Side-chain preferences at a modelled antibody interface with Lar

The antibody Fv examined here covers a patch of strands and loops on the restriction alleviation protein Lar, from Eubacteriales, and reaches a helix near its N-terminus. Exposed leucine, methionine and tyrosine side chains share this surface with several acidic ones. All structures and binding effects are computed, and experiments might show otherwise.

Target sequence: MEIYEMIDLQDCPRCLGPSLLEEVDHGFYVTCMDCGCQSATFRYNNDEDKLEAAKKTAELWNTGKVIYTGYGD

Starting design: VH: QVQLVQSGAEVKKPGASVKVSCKASGYRFKYHVIHWVRQAPGQGLEWMGYIYPENGYTKYNEKFKGKATMTSDTSASTAYMELSSLRSDDTAVYYCARFPLLSLKSVYWGQGTTVTVSS VL: DIVMTQSPSTLSASVGDRVTITCKASQSAGRNLAWYQQKPGKAPKLLISDATSLQSGVPSRFSGSGSGTEFTLTISSLQPDDFATYFCQQNPGHQVTFGQGTKLEIK

Predicted complex (target, then binder):
């Protein structure tokens, strides 16, 4: 089963738009496809920790912890 | 290795429609957005929108709303972009590309599909 | 919407010259800016991500700098293979915007 299939994401905590889990540089973040809010990125060092990083990222998102509004600074 | 292979060149008359395909390989198609980008002759790049195959969500550049329709077929690992009511100024090269929404470290482009609209 | 404006639109230079291309955003969208090289009939090739990060296989004569609203691409010693058009890109609010391009012509 893919990691993406093992992770349940709530709709965007800001605008209720659909959410997306992305992996970059051995880390995961969640972002809103509408408004561009995102979670913090959790990185992993080895494949054994990959699912845990994705779960931590989803937990931040699902509890409403966003760190961007779609524009810089 | 990630590859995006697009359908061949098209010649169309004004008023017709065209559907460009983008077949992906080397990755899990369902879980990565596909962008469509247009380049008119001698011009810069114009972003048209993206589709997320997992749920079919699309986001369009406002300029192309009502002109372009993006779809995908996950069982075929293929994204599609259809242009309706073609005009001569729709003549361009159309690219599909895979890159994340927030990062540009993993960027892959299709080879481009030339669409020519002429009488 | 954020507009990316490149300068110059066309640049003529000789082999060995140092050239600088500037990309200016109408609003700050962070440091997630990419530079591409595009040759006629080819898809864009990514050179630099995150304003300064050189992609694997790209010659070290290419470098990027900047933050906020102003970013630069520098070629420290121009080579014949560098004849191309260069574009910047940002993705603010998941809407992709490109600079209009800078055509680099070698004398």
């Amino acid at each position: 089963m893919e990691i993406y299939e093992m992770i349940d994401l709530q709709d965007c905590p800001r605008c209720l738009g659909p959410s997306l889990l992305e992996e970059v540089d051995h880390g995961f973040y969640v972002t809103c496809m509408d408004c561009g809010c995102q979670s913090a990125t959790f990185r992993y060092n080895n494949d054994e920790d990959k699912l845990e990083a994705a779960k931590k990222t989803a937990e931040l998102w699902n509890t409403g912890k966003v760190i961007y509004t779609g524009y810089g600074d | 290795q990630v590859q995006l292979v697009q359908s061949g060149a098209e010649v169309k008359k004004p008023g017709a429609s065209v559907k460009v395909s983008c077949k992906a390989s080397g990755y899990r198609f369902k879980y990565h957005v596909i962008h469509w980008v247009r380049q008119a002759p001698g011009q810069g790049l114009e972003w048209m929108g993206y589709i997320y195959p997992e749920n079919g969500y699309t986001k369009y550049n406002e300029k192309f709303k009502g002109k372009a329709t993006m779809t995908s077929d996950t069982s075929a690992s293929t994204a599609y972009m259809e242009l309706s009511s073609l005009r001569s100024d729709d003549t361009a090269v159309y690219y599909c590309a895979r890159f994340p929404l927030l990062s540009l470290k993993s960027v892959y482009w299709g080879q481009g599909t030339t669409v020519t609209v002429s009488s | 919407d954020i507009v990316m404006t490149q300068s110059p639109s066309t640049l003529s230079a000789s082999v060995g010259d140092r050239v600088t291309i500037t990309c200016k955003a109408s609003q700050s969208a962070g440091r997630n800016l990419a530079w591409y090289q595009q040759k006629p009939g080819k898809a864009p090739k990514l050179l630099i991500s995150d304003a300064t990060s050189l992609q694997s296989g790209v010659p070290s004569r290419f470098s990027g700098s900047g933050s906020g609203t102003e970013f630069t691409l520098t070629i420290s010693s121009l080579q014949p293979d560098d004849f191309a058009t260069y574009f910047c890109q940002q993705n603010p609010g998941h809407q992709v915007t490109f600079g209009q391009g800078t055509k680099l012509e070698i004398k």

Numbering is sequential along each chain. H: and L: mark the heavy and light chains, and unprefixed residues belong to Lar. Each mutant is compared with its parent, the best design so far.

The first mutant combines H:Tyr52→Trp, H:Leu102→Trp and L:Gly30→His. The tyrosine rests against Leu20 and Met33, the leucine meets Tyr29, Thr31 and Gln38, and the glycine grazes Gly72. The set is predicted to diminish binding sharply. No reliable complex emerges, perhaps because the larger rings crowd the interface.

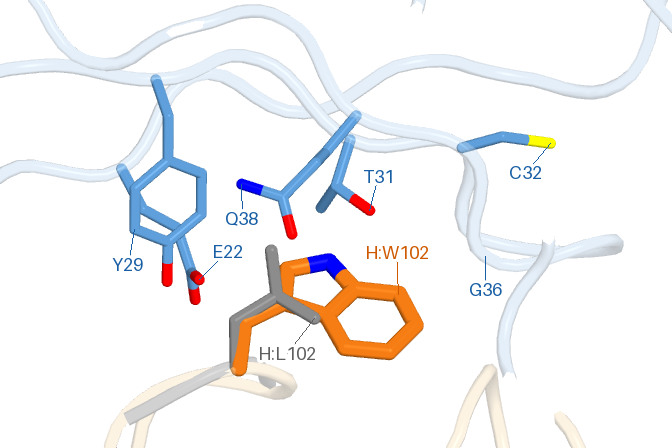
H:Leu102→Trp overlaid on the parent's pose near Tyr29, Thr31 and Gln38, with the old side chain gray, the new orange and the target blue. Only one of the repeated predictions is pictured each time, with dashes for its possible hydrogen bonds; a bond that most other predictions lack is treated as absent in the text.

H:Tyr31→Phe removes a hydroxyl beside Tyr4 and Glu5, while H:Tyr50→Gly deletes a side chain hydrogen-bonded to the Met33 backbone. Predicted binding is greatly diminished. The placement is uncertain, although glycine plausibly leaves a cavity.

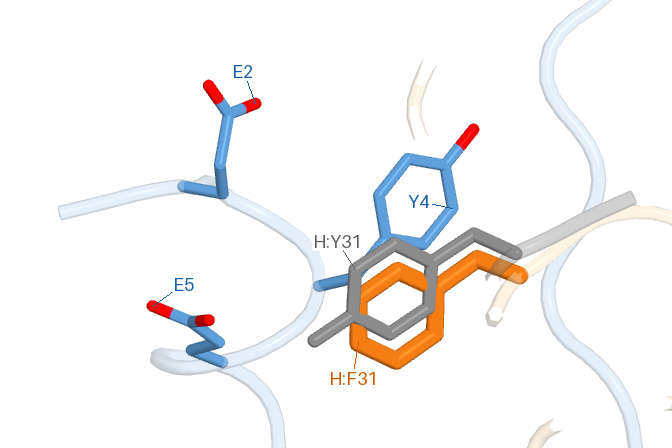
H:Tyr31→Phe beside Glu2, Tyr4 and Glu5.

H:Tyr31→Val alters the same helix contact, alongside H:Leu101→Arg, where leucine touches Leu20 and bonds through its backbone to Glu22. This pair is predicted to diminish binding severely. Without a dependable structure, the cost of burying a charge is only a possible cause.

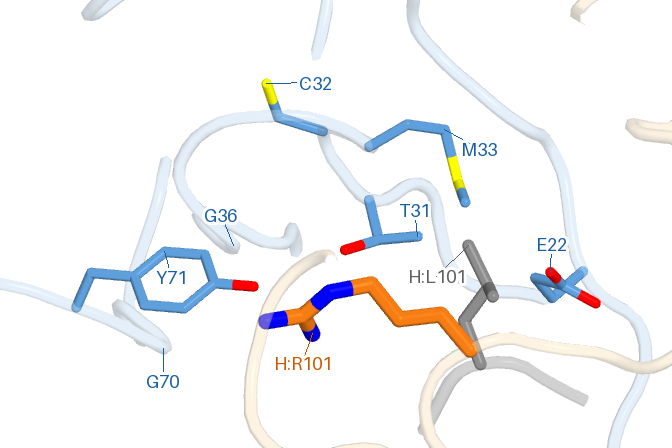
H:Leu101→Arg near Glu22, Thr31 and Met33.

L:Pro92→Thr changes a contact with Tyr71, while H:Ser106→Glu and L:Gln95→Arg replace residues lacking steady partners. Together they are predicted to boost binding, and the mutant becomes the parent. Threonine retains Tyr71, glutamate brushes Glu23 and arginine just reaches Asp73, although H:Tyr50 loses its hydrogen bond. Attraction to Asp73 may contribute, but no mutation is isolated.

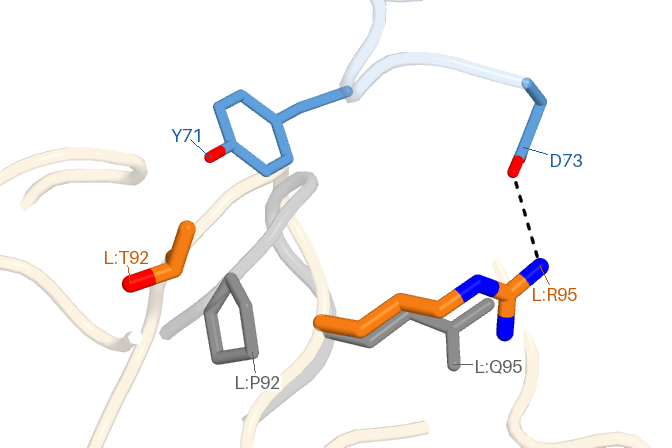
L:Pro92→Thr and L:Gln95→Arg near Tyr71 and Asp73, with the old binder overlaid on the new pose.

H:Tyr52→Phe, H:Lys59→Ser and L:Gly93→Tyr alter, respectively, the ring over Leu20 and Met33, a salt bridge to Asp73 and a glancing contact with Tyr71. Modelled binding is strongly diminished. Phenylalanine keeps both partners and the new tyrosine adds packing and a backbone hydrogen bond with Tyr71, but serine loses touch with Lar. The missing salt bridge is a likely cost.

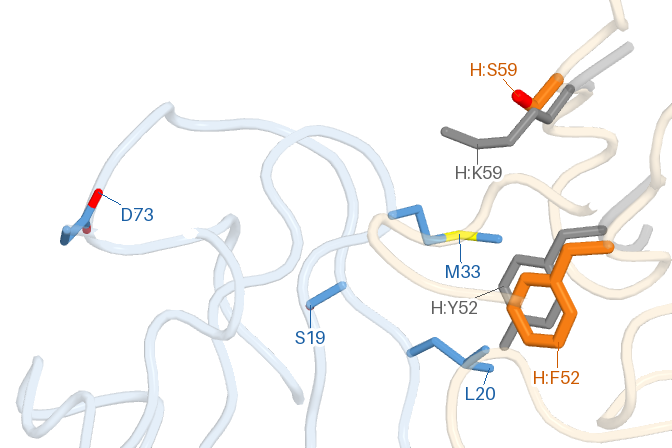
H:Tyr52→Phe and H:Lys59→Ser with Leu20, Met33 and Asp73.

H:Tyr31→Met, at the helix, accompanies H:Glu106→Lys near Glu23 and L:His94→Met, where histidine contacts Met33 and bonds to the Cys32 backbone. The combination is predicted to diminish binding greatly. Its geometry is unresolved, but methionine would be unlikely to preserve that bond.

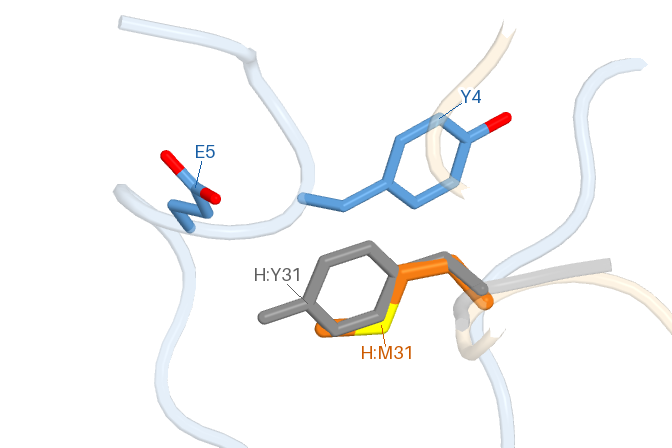
H:Tyr31→Met overlaid on the parent's pose beside Tyr4 and Glu5.

H:Arg28→Thr replaces a residue touching Glu2 and salt-bridged to Glu5, and H:Leu101→Phe enlarges the side chain against Leu20 and Glu22. Predicted binding is essentially unchanged, so the parent stays. Threonine hydrogen-bonds to Glu2, and phenylalanine keeps Leu20 and the backbone bond to Glu22, suggesting that both are adequate substitutes.

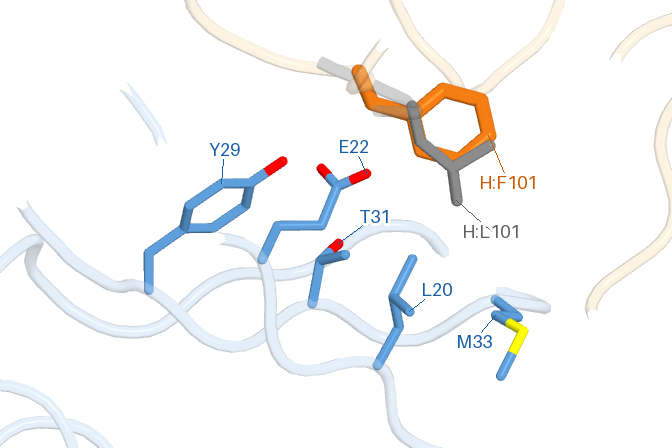
H:Leu101→Phe among Leu20, Glu22 and Met33.

H:Arg28→His and H:Leu101→Tyr revisit those sites, joined by H:Tyr52→Ile over Leu20 and Met33. Here binding is predicted to diminish steeply, and the complex cannot be placed reliably. Losing the ring at H:52 or burying a hydroxyl at H:101 could be responsible.

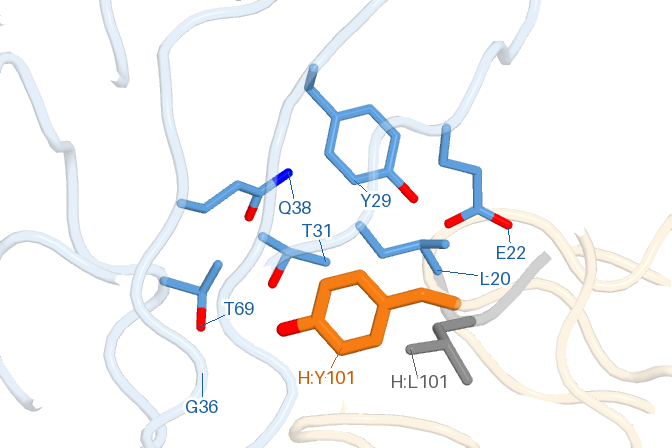
H:Leu101→Tyr near Leu20, Glu22 and Thr31.

H:Tyr31→Ile and H:Lys59→Leu change the helix contact and the Asp73 bridge, while H:Leu102→Tyr replaces a side chain against Tyr29 and Thr31. Computed binding is much diminished. The tyrosine adds Gln38 and a bond to the Gly36 backbone, but isoleucine keeps only Tyr4 and leucine merely skims Met33. Losing the bridge may again outweigh the additions.

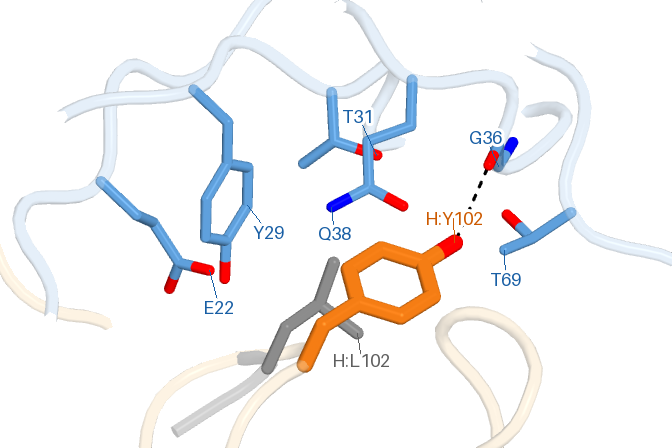
H:Leu102→Tyr with Tyr29, Thr31, Gly36 and Gln38.

H:Leu101→Gly removes the side chain against Leu20 and Glu22, and L:Arg95→Tyr removes the charge near Asp73. The two are predicted to diminish binding drastically. No trustworthy arrangement results; lost packing and a more flexible loop are plausible causes.

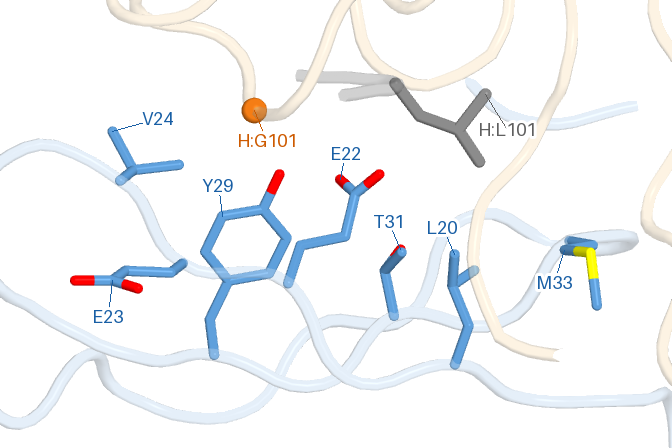
H:Leu101→Gly overlaid on the parent's pose near Leu20 and Glu22.

H:Tyr57→Lys replaces a ring that covers Pro18 and Met33 and bonds to Asp34. With it come H:Leu102→Lys, at Tyr29 and Thr31, and H:Ser103→Tyr, at Val24. Predicted binding holds about level, and none is retained. H:Lys57 keeps the packing and forms a salt bridge with Asp34, H:Lys102 adds a bond to the Gly36 backbone, and H:Tyr103 bonds to Gln38. Lysine's long hydrocarbon stem apparently supplies enough nonpolar surface.

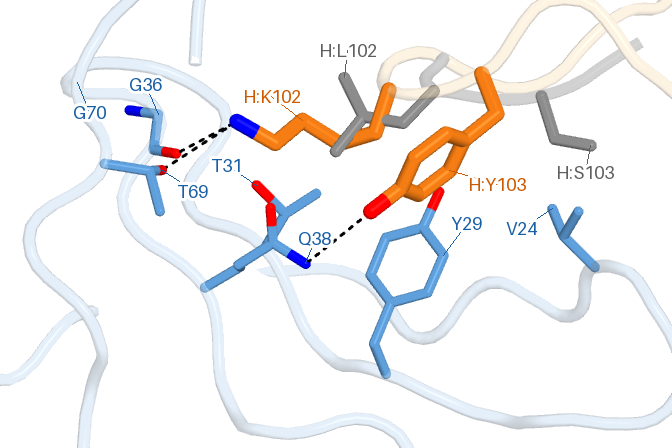
H:Leu102→Lys and H:Ser103→Tyr near Val24, Tyr29, Gly36 and Gln38.

H:Arg28→Thr returns at Glu2 and Glu5, with H:Pro100→Leu, where proline grazes Glu22, and the reversion L:Thr92→Pro at Tyr71. These are predicted to boost binding, and all are carried forward. Threonine bonds to Glu2, proline keeps Tyr71 and leucine settles against Glu22. That closer fit may help, though its share is unknown.

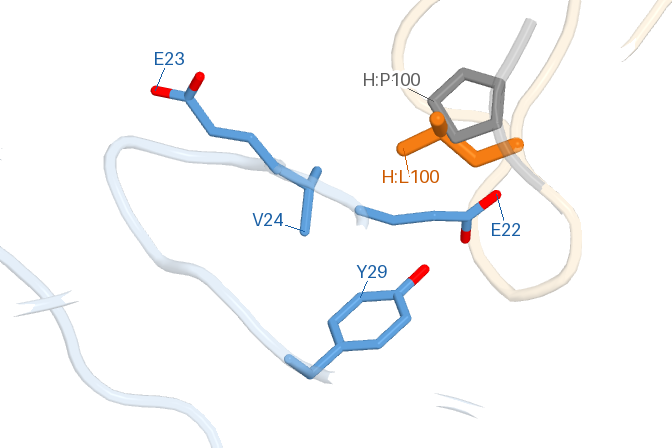
H:Pro100→Leu beside Glu22 and Val24.

H:Tyr31→Arg replaces a ring now touching Glu2, Tyr4 and Glu5, H:Lys105→Leu removes a salt bridge to Asp25, and L:His94→Asn changes a residue bonded to Thr31 and the Cys32 backbone. Modelled binding scarcely moves, leaving the parent in place. Arginine retains Tyr4, leucine touches Val24, and asparagine preserves both hydrogen bonds, which may explain the tolerance.

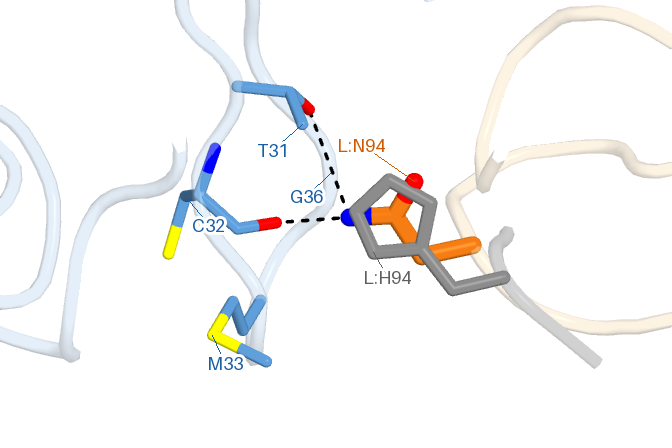
L:His94→Asn with Thr31, Cys32 and Gly36.

H:Phe99→Trp enlarges a residue with no stable target contact, and H:Leu100→Pro reverses the mutation at Glu22. The pair is predicted to boost binding and defines the new parent. Proline meets Val24, tryptophan stays clear of Lar, and H:Lys59 regains an Asp73 bridge absent from the previous parent. The mutated residues' contacts do not explain the gain; the loop may be better supported.

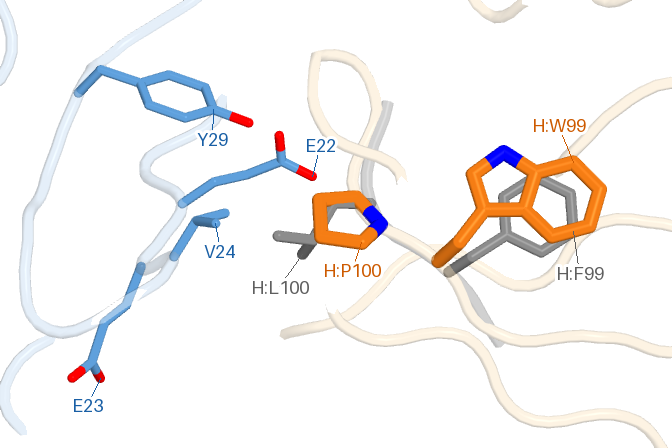
H:Leu100→Pro and H:Phe99→Trp, with Glu22 and Val24.

H:Leu102→Tyr, against Tyr29, Thr31 and Gln38, is paired with L:Pro92→Phe, against Tyr71. Predicted binding is diminished, and neither is kept. Both rings retain those partners and tyrosine bonds to the Gly36 backbone, but the H:Lys59 bridge disappears, as do contacts of H:Leu101 with Thr31 and L:His94 with Gly72. Added bulk may shift the interface.

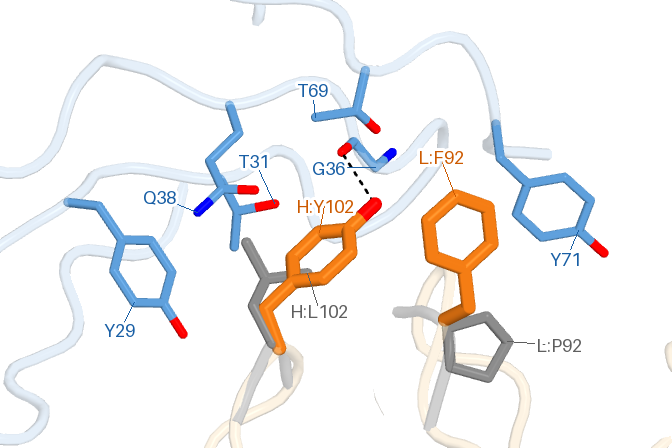
H:Leu102→Tyr and L:Pro92→Phe near Tyr29, Gly36 and Tyr71.

The best design thus carries H:Arg28→Thr, H:Phe99→Trp, H:Ser106→Glu and L:Gln95→Arg, which together are predicted to boost binding greatly over the start.

Final design: VH: QVQLVQSGAEVKKPGASVKVSCKASGYTFKYHVIHWVRQAPGQGLEWMGYIYPENGYTKYNEKFKGKATMTSDTSASTAYMELSSLRSDDTAVYYCARWPLLSLKEVYWGQGTTVTVSS VL: DIVMTQSPSTLSASVGDRVTITCKASQSAGRNLAWYQQKPGKAPKLLISDATSLQSGVPSRFSGSGSGTEFTLTISSLQPDDFATYFCQQNPGHRVTFGQGTKLEIK

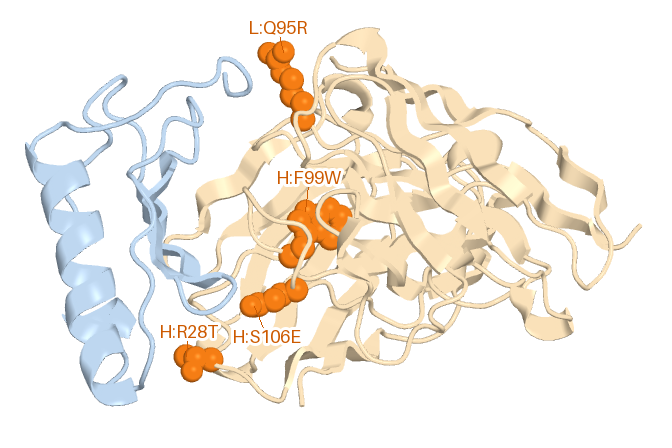
The final complex, with Lar pale blue, the Fv pale orange and side chains differing from the start as orange spheres.

The predictions favor a nonpolar centre over Leu20 and Met33, built from H:Tyr50, H:Tyr52 and leucine or phenylalanine at H:101. Around it they favor positive charge at H:59 and L:95 facing Asp73, a hydrogen-bonding histidine or asparagine at L:94, and threonine at H:28 beside Glu2. Tryptophan at H:99 paired with proline at H:100 suits the loop. Tyrosine or arginine serves at H:31, and lysine is tolerated in place of H:Tyr57 and H:Leu102.

The models disfavor removing H:Lys59, replacing H:Tyr50 or H:Tyr52, placing glycine, arginine or tyrosine at H:101, and adding aromatic bulk at H:102, even where it creates new contacts. Each preference remains an inference from mutations made in combination.